Side-chain swaps in a nanobody against a dinitrogenase iron-molybdenum cofactor biosynthesis protein

Target: MKICVTATGPGLEAPADPRFGRCAYFVIVDVDTMVAESISNSSASAASGAGIQAAQTIANAGAAALITGNIGPNAAETLKAAGVKVYLASGGTVREAVERFKKGELTETSSASVQPHSGMGRGGGRGGGRGGGRGQGGQNR

Starting nanobody: DVQLVESGGGLVQPGGSLRLSCAASESISSFKVMAWYRQGPGEQRELVAVITSGGSGIYADSVKGRFTISRDNAKNMVYLLMSNLRPEDTAVYYCNRLSDGPWGQGTQVTVSS

Predicted complex (target, then binder):
């Protein structure tokens, strides 16, 4: 059984990347052998549709499941329709995410997730700081 | 080594319709997701729609409600029915099973009054 983890670099020791459509790498892991194949994400720079493009890539690479931090609605719909189950996890390495999956510690999601980013979660600024005065328009997402 | 050949493009007036075809050199039944992309003048290639092996179509917001993707596994064909075309739909259209290529020559769609 092959699963995909979104990552910032190649291999099992890479940090997991919370972004699905714009992550740096897809790490495809055979959960029985722990052999990993790493695919550089060519959709990361797409003007639009990066999540759907990423979903096309991992579904056609033979992944039966995806572990990522968040995922847009069109990407989630594409993966569901392609028979790829989606699991949400935060932090750690690719190896740690796979081990949690094998232990049944992750819960399948059926819908999109988008992390809030109206100034929260950056540099410790959760609600007291500014969301980003000068350059904040919709760009602080 | 799968070859995909696009056809069915042409010149059409705004509000018109076209059906694009994608012929595959081998069986497409094993491809979980097939897609149409397009590239307008001076623009990056962008996703238009995907079709899953189960027959579900998922669309970019810019074409939702106007375009319909379908597949015929027995004929190794993928189709894009485009309705209510607008000048902004002018592009070369490509079908593909991988988001990073290789790309065929595509088929030109021109929407002009």
């Amino acid at each position: 059984m092959k699963i995909c983890v979104t990552a910032t670099g190649p291999g099992l020791e890479a940090p997991a990347d919370p972004r699905f459509g714009r992550c740096a790498y897809f790490v495809i892991v055979d959960v029985d052998t722990m052999v990993a194949e790493s695919i550089s994400n060519s959709s990361a720079s797409a003007a639009s549709g990066a999540g759907i493009q990423a979903a096309q890539t991992i579904a056609n690479a033979g992944a039966a499941a995806l572990i990522t931090g968040n995922i847009g609605p069109n990407a989630a719909e594409t993966l569901k329709a392609a028979g790829v189950k989606v699991y949400l996890a935060s932090g750690g390495t690719v190896r740690e995410a796979v081990e949690r999956f094998k232990k049944g510690e992750l819960t399948e999601t059926s819908s999109a997730s988008v992390q809030p980013h109206s100034g929260m979660g950056r540099g410790g600024g959760r609600g007291g700081g500014r969301g980003g005065g000068r350059g904040q328009g919709g760009q602080n997402r | 080594d799968v070859q995909l050949v696009e056809s069915g493009g042409g010149l059409v007036q705004p509000g018109g319709s076209l059906r694009l075809s994608c012929a595959a050199s081998e069986s497409i039944s094993s491809f979980k997701v097939m897609a149409w992309y397009r590239q307008g003048p001076g623009e990056q290639r962008e996703l238009v729609a995907v079709i899953t092996s189960g027959g579900s179509g998922i669309y970019a917001d810019s074409v939702k409600g106007r375009f319909t993707i379908s597949r015929d596994n027995a004929k190794n064909m993928v189709y894009l029915l485009m309705s209510n075309l607008r000048p902004e739909d002018t592009a070369v259209y490509y079908c593909n099973r991988l988001s990073d290529g290789p790309w065929g020559q595509g088929t030109q769609v021109t929407v002009s009054s």

The site centred on two target helices, one bearing I52, Q53, Q56, A59 and N60, the other E77, T78, A81 and A82. The binder's CDR1, CDR3 and framework met the first, while CDR2 reached both. Numbering is sequential along each chain, not by an antibody scheme. All structures and binding outcomes were computed, and none was tested experimentally. Each mutant was compared with the parent sequence, the best design up to that point.

1. When it came to S99L and D100Y in CDR3, predicted binding stayed about where it was. S99 had packed against target Q53 and hydrogen-bonded to target T57, whereas leucine only grazed them. Y100, like the aspartate, merely brushed target S42. Neither swap was kept.

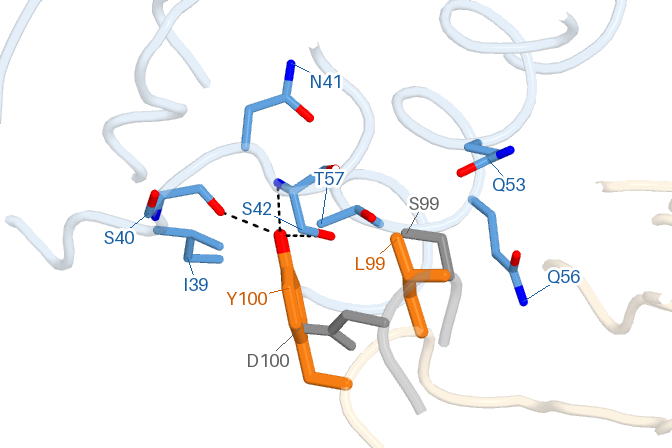
S99L and D100Y near target S42, Q53 and T57, with old side chains gray, new ones orange and target residues blue. Each close-up shows one of several predicted models, with close polar atoms joined by dashes; only those that persist from model to model count as bonds in the text.

2. Our model suggested that K32R and L98R enhanced recognition of the target, and both were kept. In CDR1, R32 retained lysine's packing on target A59 and backbone bond to N60, adding hydrogen bonds to the target backbone at A59 and A63. Arginine's branched tip suits the carbonyls exposed where a helix ends. Since R98 hardly met the target, R32 was the likelier contributor.

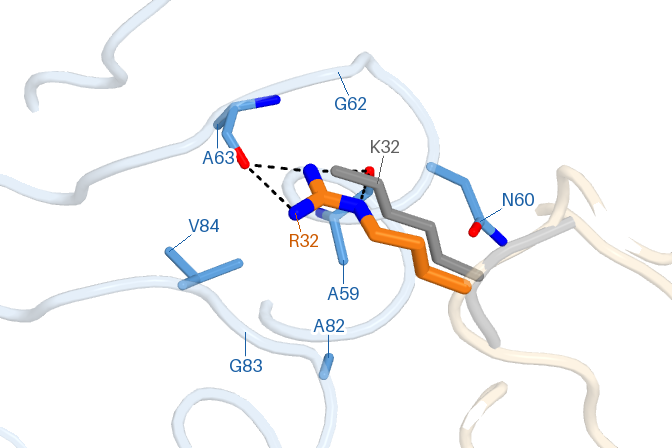
K32R beside target A59, N60 and A63.

3. F31V in CDR1 was predicted to render the binder more potent than the parent sequence, and was carried forward. Both phenylalanine and valine only skimmed target N60, so the contacts did not explain the gain.

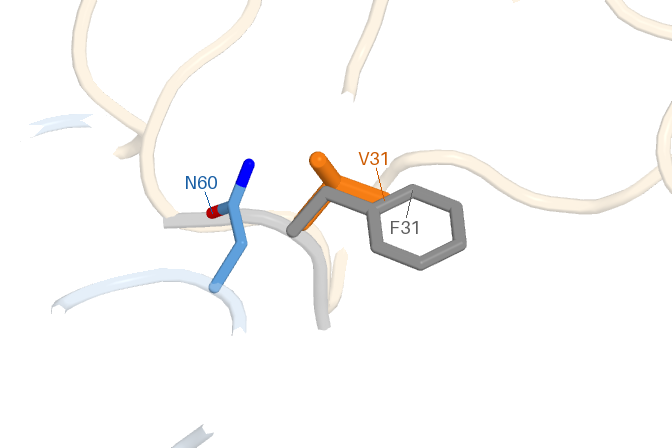
F31V beside target N60.

4. After R32M, I58L, R97P and S99G, the binder was expected to hold the target far more loosely, and the swaps were discarded. No reliable pose emerged. Methionine could not supply the bonds from R32 to the target backbone, which by now included A82. Proline lacks an amide hydrogen and may have disrupted the backbone bonds from position 97 to target Q56 and N60, though no swap was isolated.

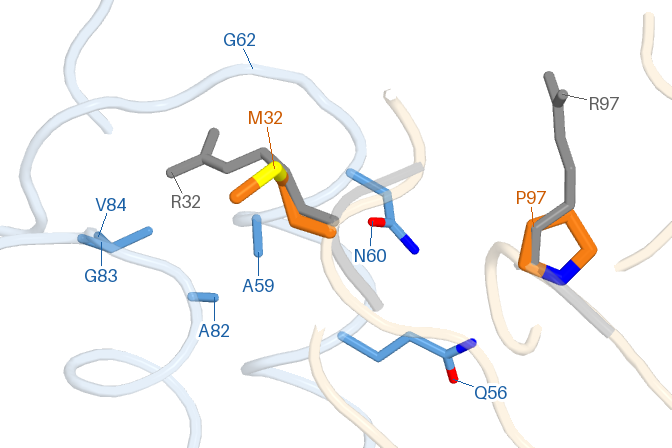
R32M and R97P with target Q56, A59, N60 and A82.

5. With V33I, S53N, R97K and S99A, predicted binding improved, and this mutant became the parent sequence. I33 kept valine's backbone bonds to target Q56 and N60 while extending its packing from Q56 to A59 and A82, plausibly filling a nonpolar gap between the helices. K97 preserved arginine's backbone bonds, and binder N53 made no lasting contact. A99 still packed on target Q53 but gave up serine's bonds to S42 and T57.

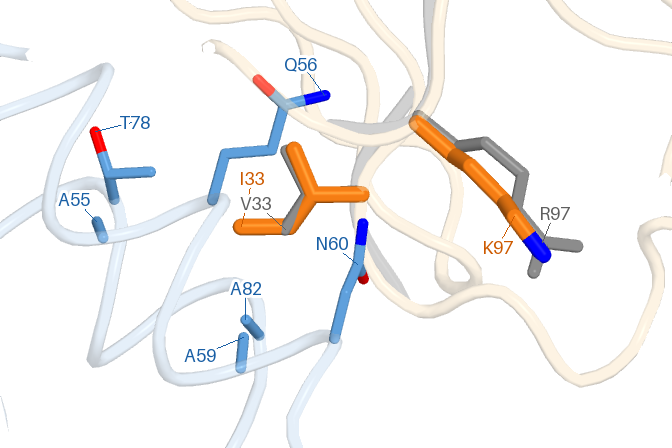
V33I and R97K with target Q56, A59, N60 and A82.

6. The model suggested that R32Y and D100T greatly hindered recognition, and neither was retained. Y32 kept only the backbone bond to target N60, losing arginine's other bonds and its packing on A59. Position 100 still just brushed target S42, which pointed to the lost arginine as the probable cause.

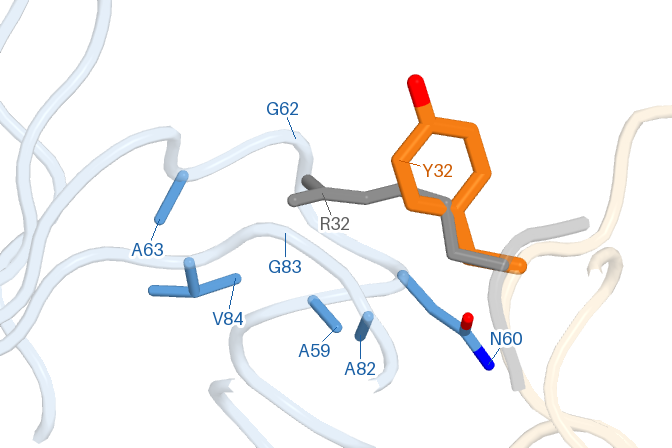
R32Y beside target A59, N60, A63 and A82.

7. V31Q, R98N and A99H were predicted to make the binder far less potent, and were dropped. Positions 31 and 98 remained marginal to the interface. H99 traded alanine's packing on target Q53 for hydrogen bonds to S42 and T57 and packing on S43. These new contacts did not account for the decline.

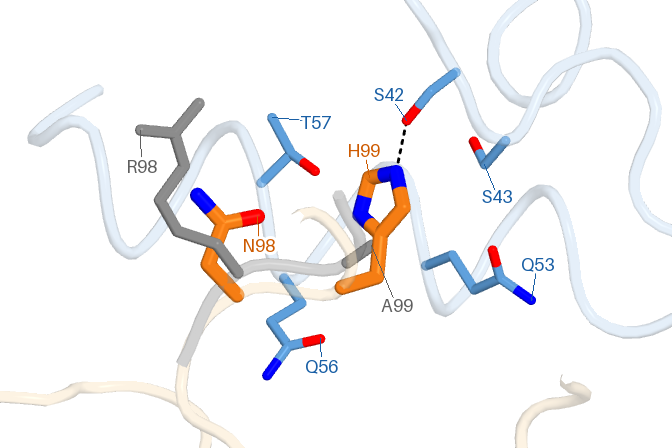
A99H and R98N near target S42, S43, Q53, Q56 and T57.

8. After R32K, I33K and K97R, the modelled hold was far looser, so the parent sequence stood. The mutant could not be placed with confidence. K32 and R97 had both been accommodated at the start, casting suspicion on K33, which would put a charge against the methyl groups of target A59 and A82.

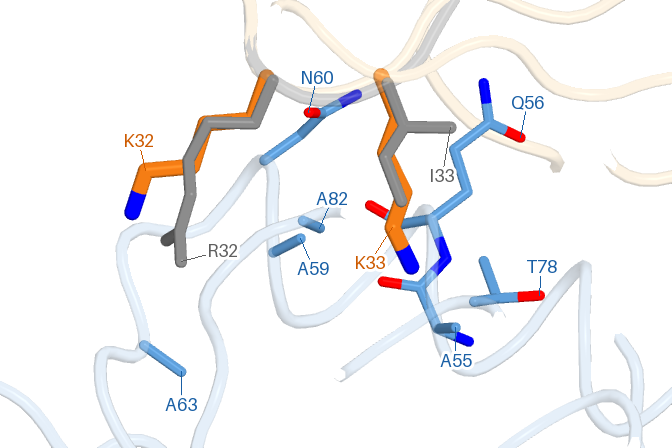
I33K and R32K overlaid on the earlier pose, near target Q56, A59, A63 and A82.

9. As for A35G, D100Q and G101S, predicted binding got better, and all were adopted. Q100 hydrogen-bonded to target S42, which aspartate had only brushed, and the backbone of binder A99 gained a bond to the same serine. Glutamine's longer reach may have helped anchor CDR3 to this loop. G35, like alanine, grazed target Q56, and S101 made no steady contact.

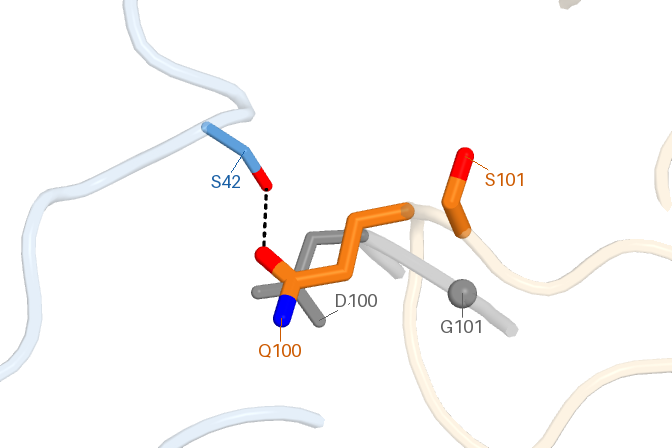
D100Q and G101S with target S42.

10. Our model indicated that I33W, Y59T and Q100S severely hindered recognition, and they were set aside. No dependable pose was found. Tryptophan was probably too bulky for the space isoleucine had filled, although shortening Q100 could also have cost the bond to target S42. Binder Y59 had been only peripheral.

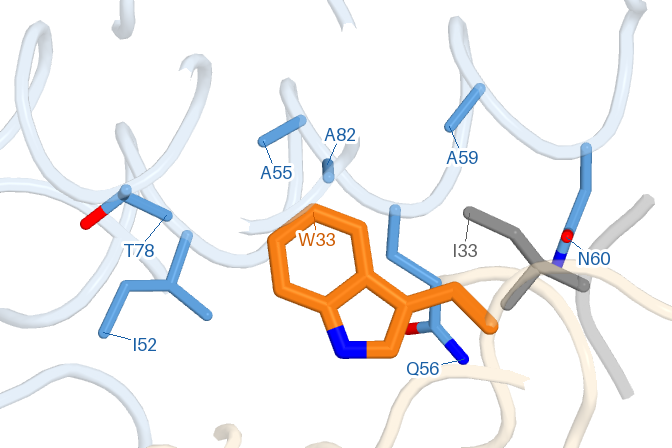
I33W among target A55, Q56, A59 and A82.

11. R32K, I33A and R98L were expected to leave the binder much less potent, and were not kept. K32 lost the bonds to the target backbone at A59, A63 and A82, and A33 no longer reached target A59 or A82. Gains elsewhere, including a backbone bond from L98 to target T57 and a bond from binder E46 to target S48, apparently did not compensate.

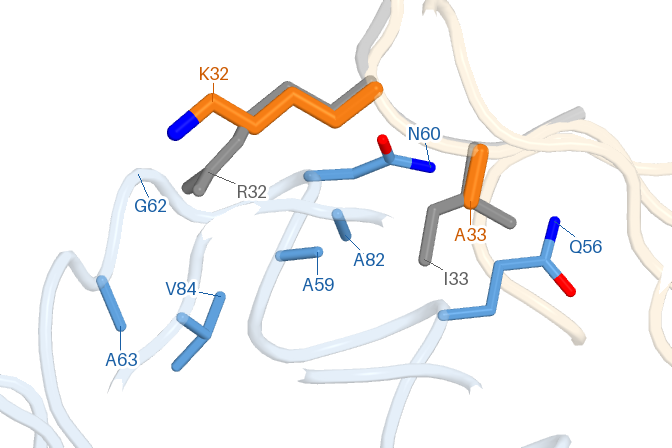
R32K and I33A near target Q56, A59, A63 and A82.

12. After R32K, G35A and Q100D, all returns to starting residues, the predicted hold was looser, and the parent sequence remained. Lysine again missed arginine's bonds to the target backbone, while D100 lost the bond to target S42. Position 35 still only grazed target Q56, so the missing bonds were the likelier explanation.

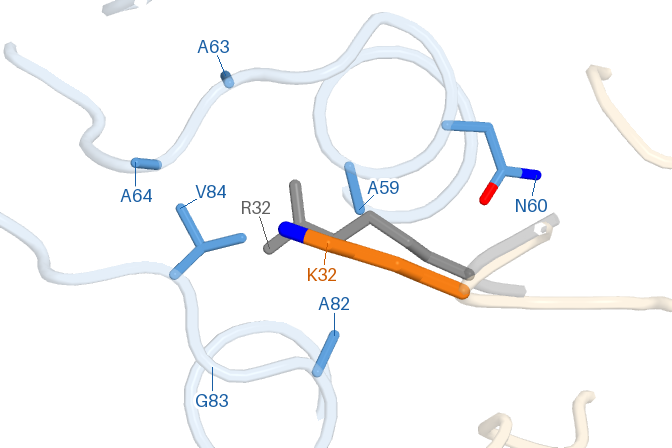
R32K beside target A59, N60, A63 and A82.

13. When it came to I33P, predicted binding got far worse, and the swap was rejected. The binder took a different pose, with P33 against target E77, K80 and A81. Isoleucine's packing and its backbone bonds to target Q56 and N60 were gone, consistent with proline's inability to donate a backbone hydrogen bond.

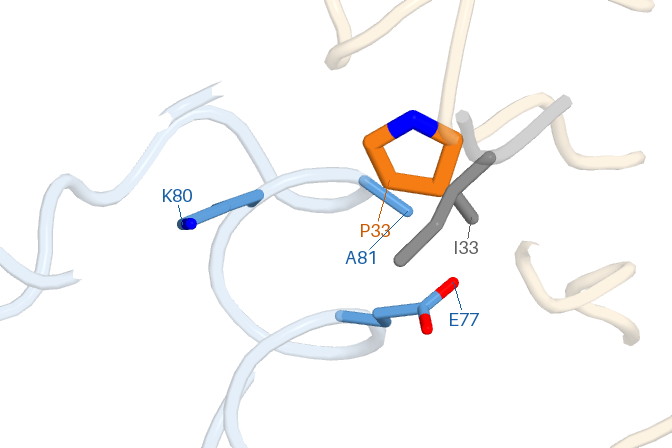
I33P with target E77, K80 and A81, the old binder overlaid on the new pose.

14. The model suggested that I58F, K97S and R98G left recognition about unchanged, and the parent sequence was retained. In CDR2, F58 kept the packing on target E77 and T78 but exchanged I52 for A81. S97 held the backbone bond to target N60, though not to Q56, and G98 remained marginal. Binder L47 and A99 lost their packing on target Q53, and A99 its bond to S42, at little apparent net cost.

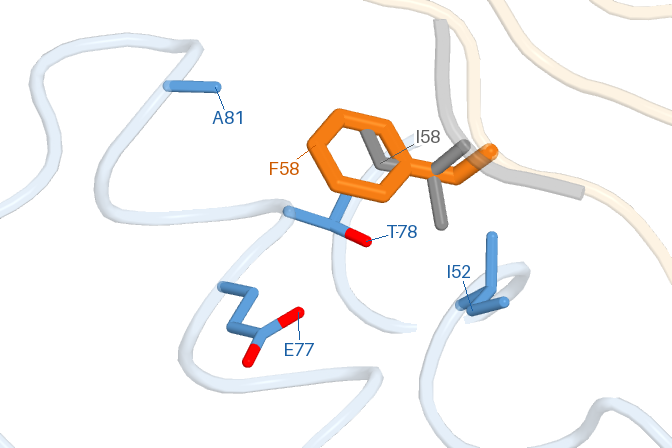
I58F among target I52, E77, T78 and A81.

15. G35T was predicted to render the binder far less potent, and was not adopted. Threonine gained a hydrogen bond to target Q56, but framework Y37 lost its own bond to that residue, and both Y37 and binder L47 lost their packing on target Q53. The branched side chain probably crowded an arrangement that glycine and alanine had allowed.

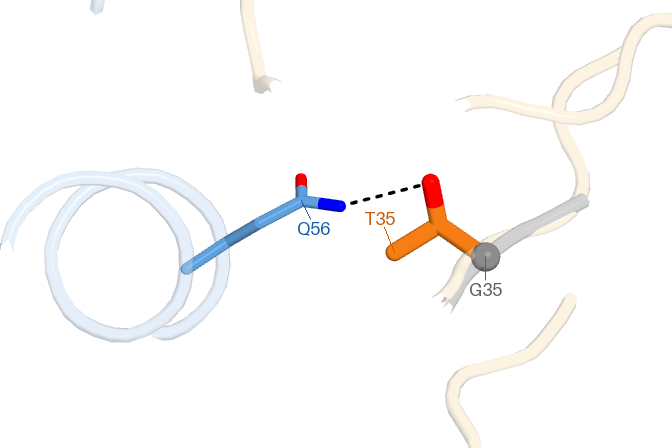
G35T beside target Q56, the old binder overlaid on the new pose.

The best design was mutant 9, with a confidently modelled interface and far better predicted binding than the start. It carried F31V, K32R, V33I, A35G, S53N, R97K, L98R, S99A, D100Q and G101S.

Final sequence: DVQLVESGGGLVQPGGSLRLSCAASESISSVRIMGWYRQGPGEQRELVAVITNGGSGIYADSVKGRFTISRDNAKNMVYLLMSNLRPEDTAVYYCNKRAQSPWGQGTQVTVSS

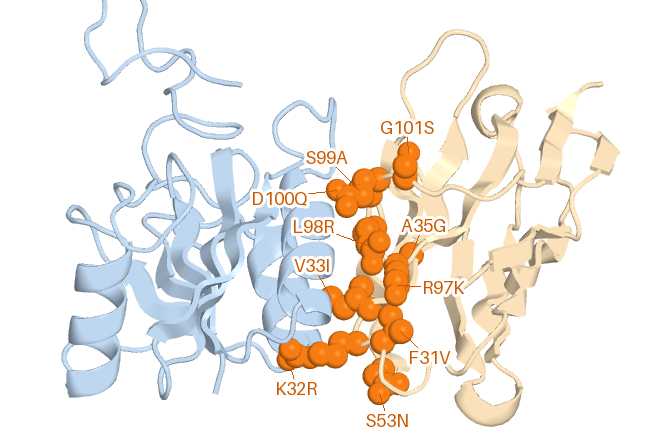
The final complex, with the target pale blue, the binder pale orange and side chains differing from the start as orange spheres.

The predictions favored a binder whose backbone at positions 33, 96 and 97 bonded to target Q56 and N60. Around this core they favored arginine at 32 for the target backbone at A59, A63 and A82, a medium aliphatic side chain such as isoleucine at 33, and glutamine at 100 for target S42, although the arginine, isoleucine and glutamine each arrived alongside other swaps. Valine was preferred to phenylalanine at 31. A very small residue at 35 appeared to leave Y37 and L47 room against target Q53, while V50, T52 and I58 supplied further packing on the helices. The clearest things to avoid were proline at 33 and threonine at 35. Combined swaps also argued against replacing R32, putting a charged, bulky or tiny side chain at 33, and, less certainly, proline at 97 or histidine at 99.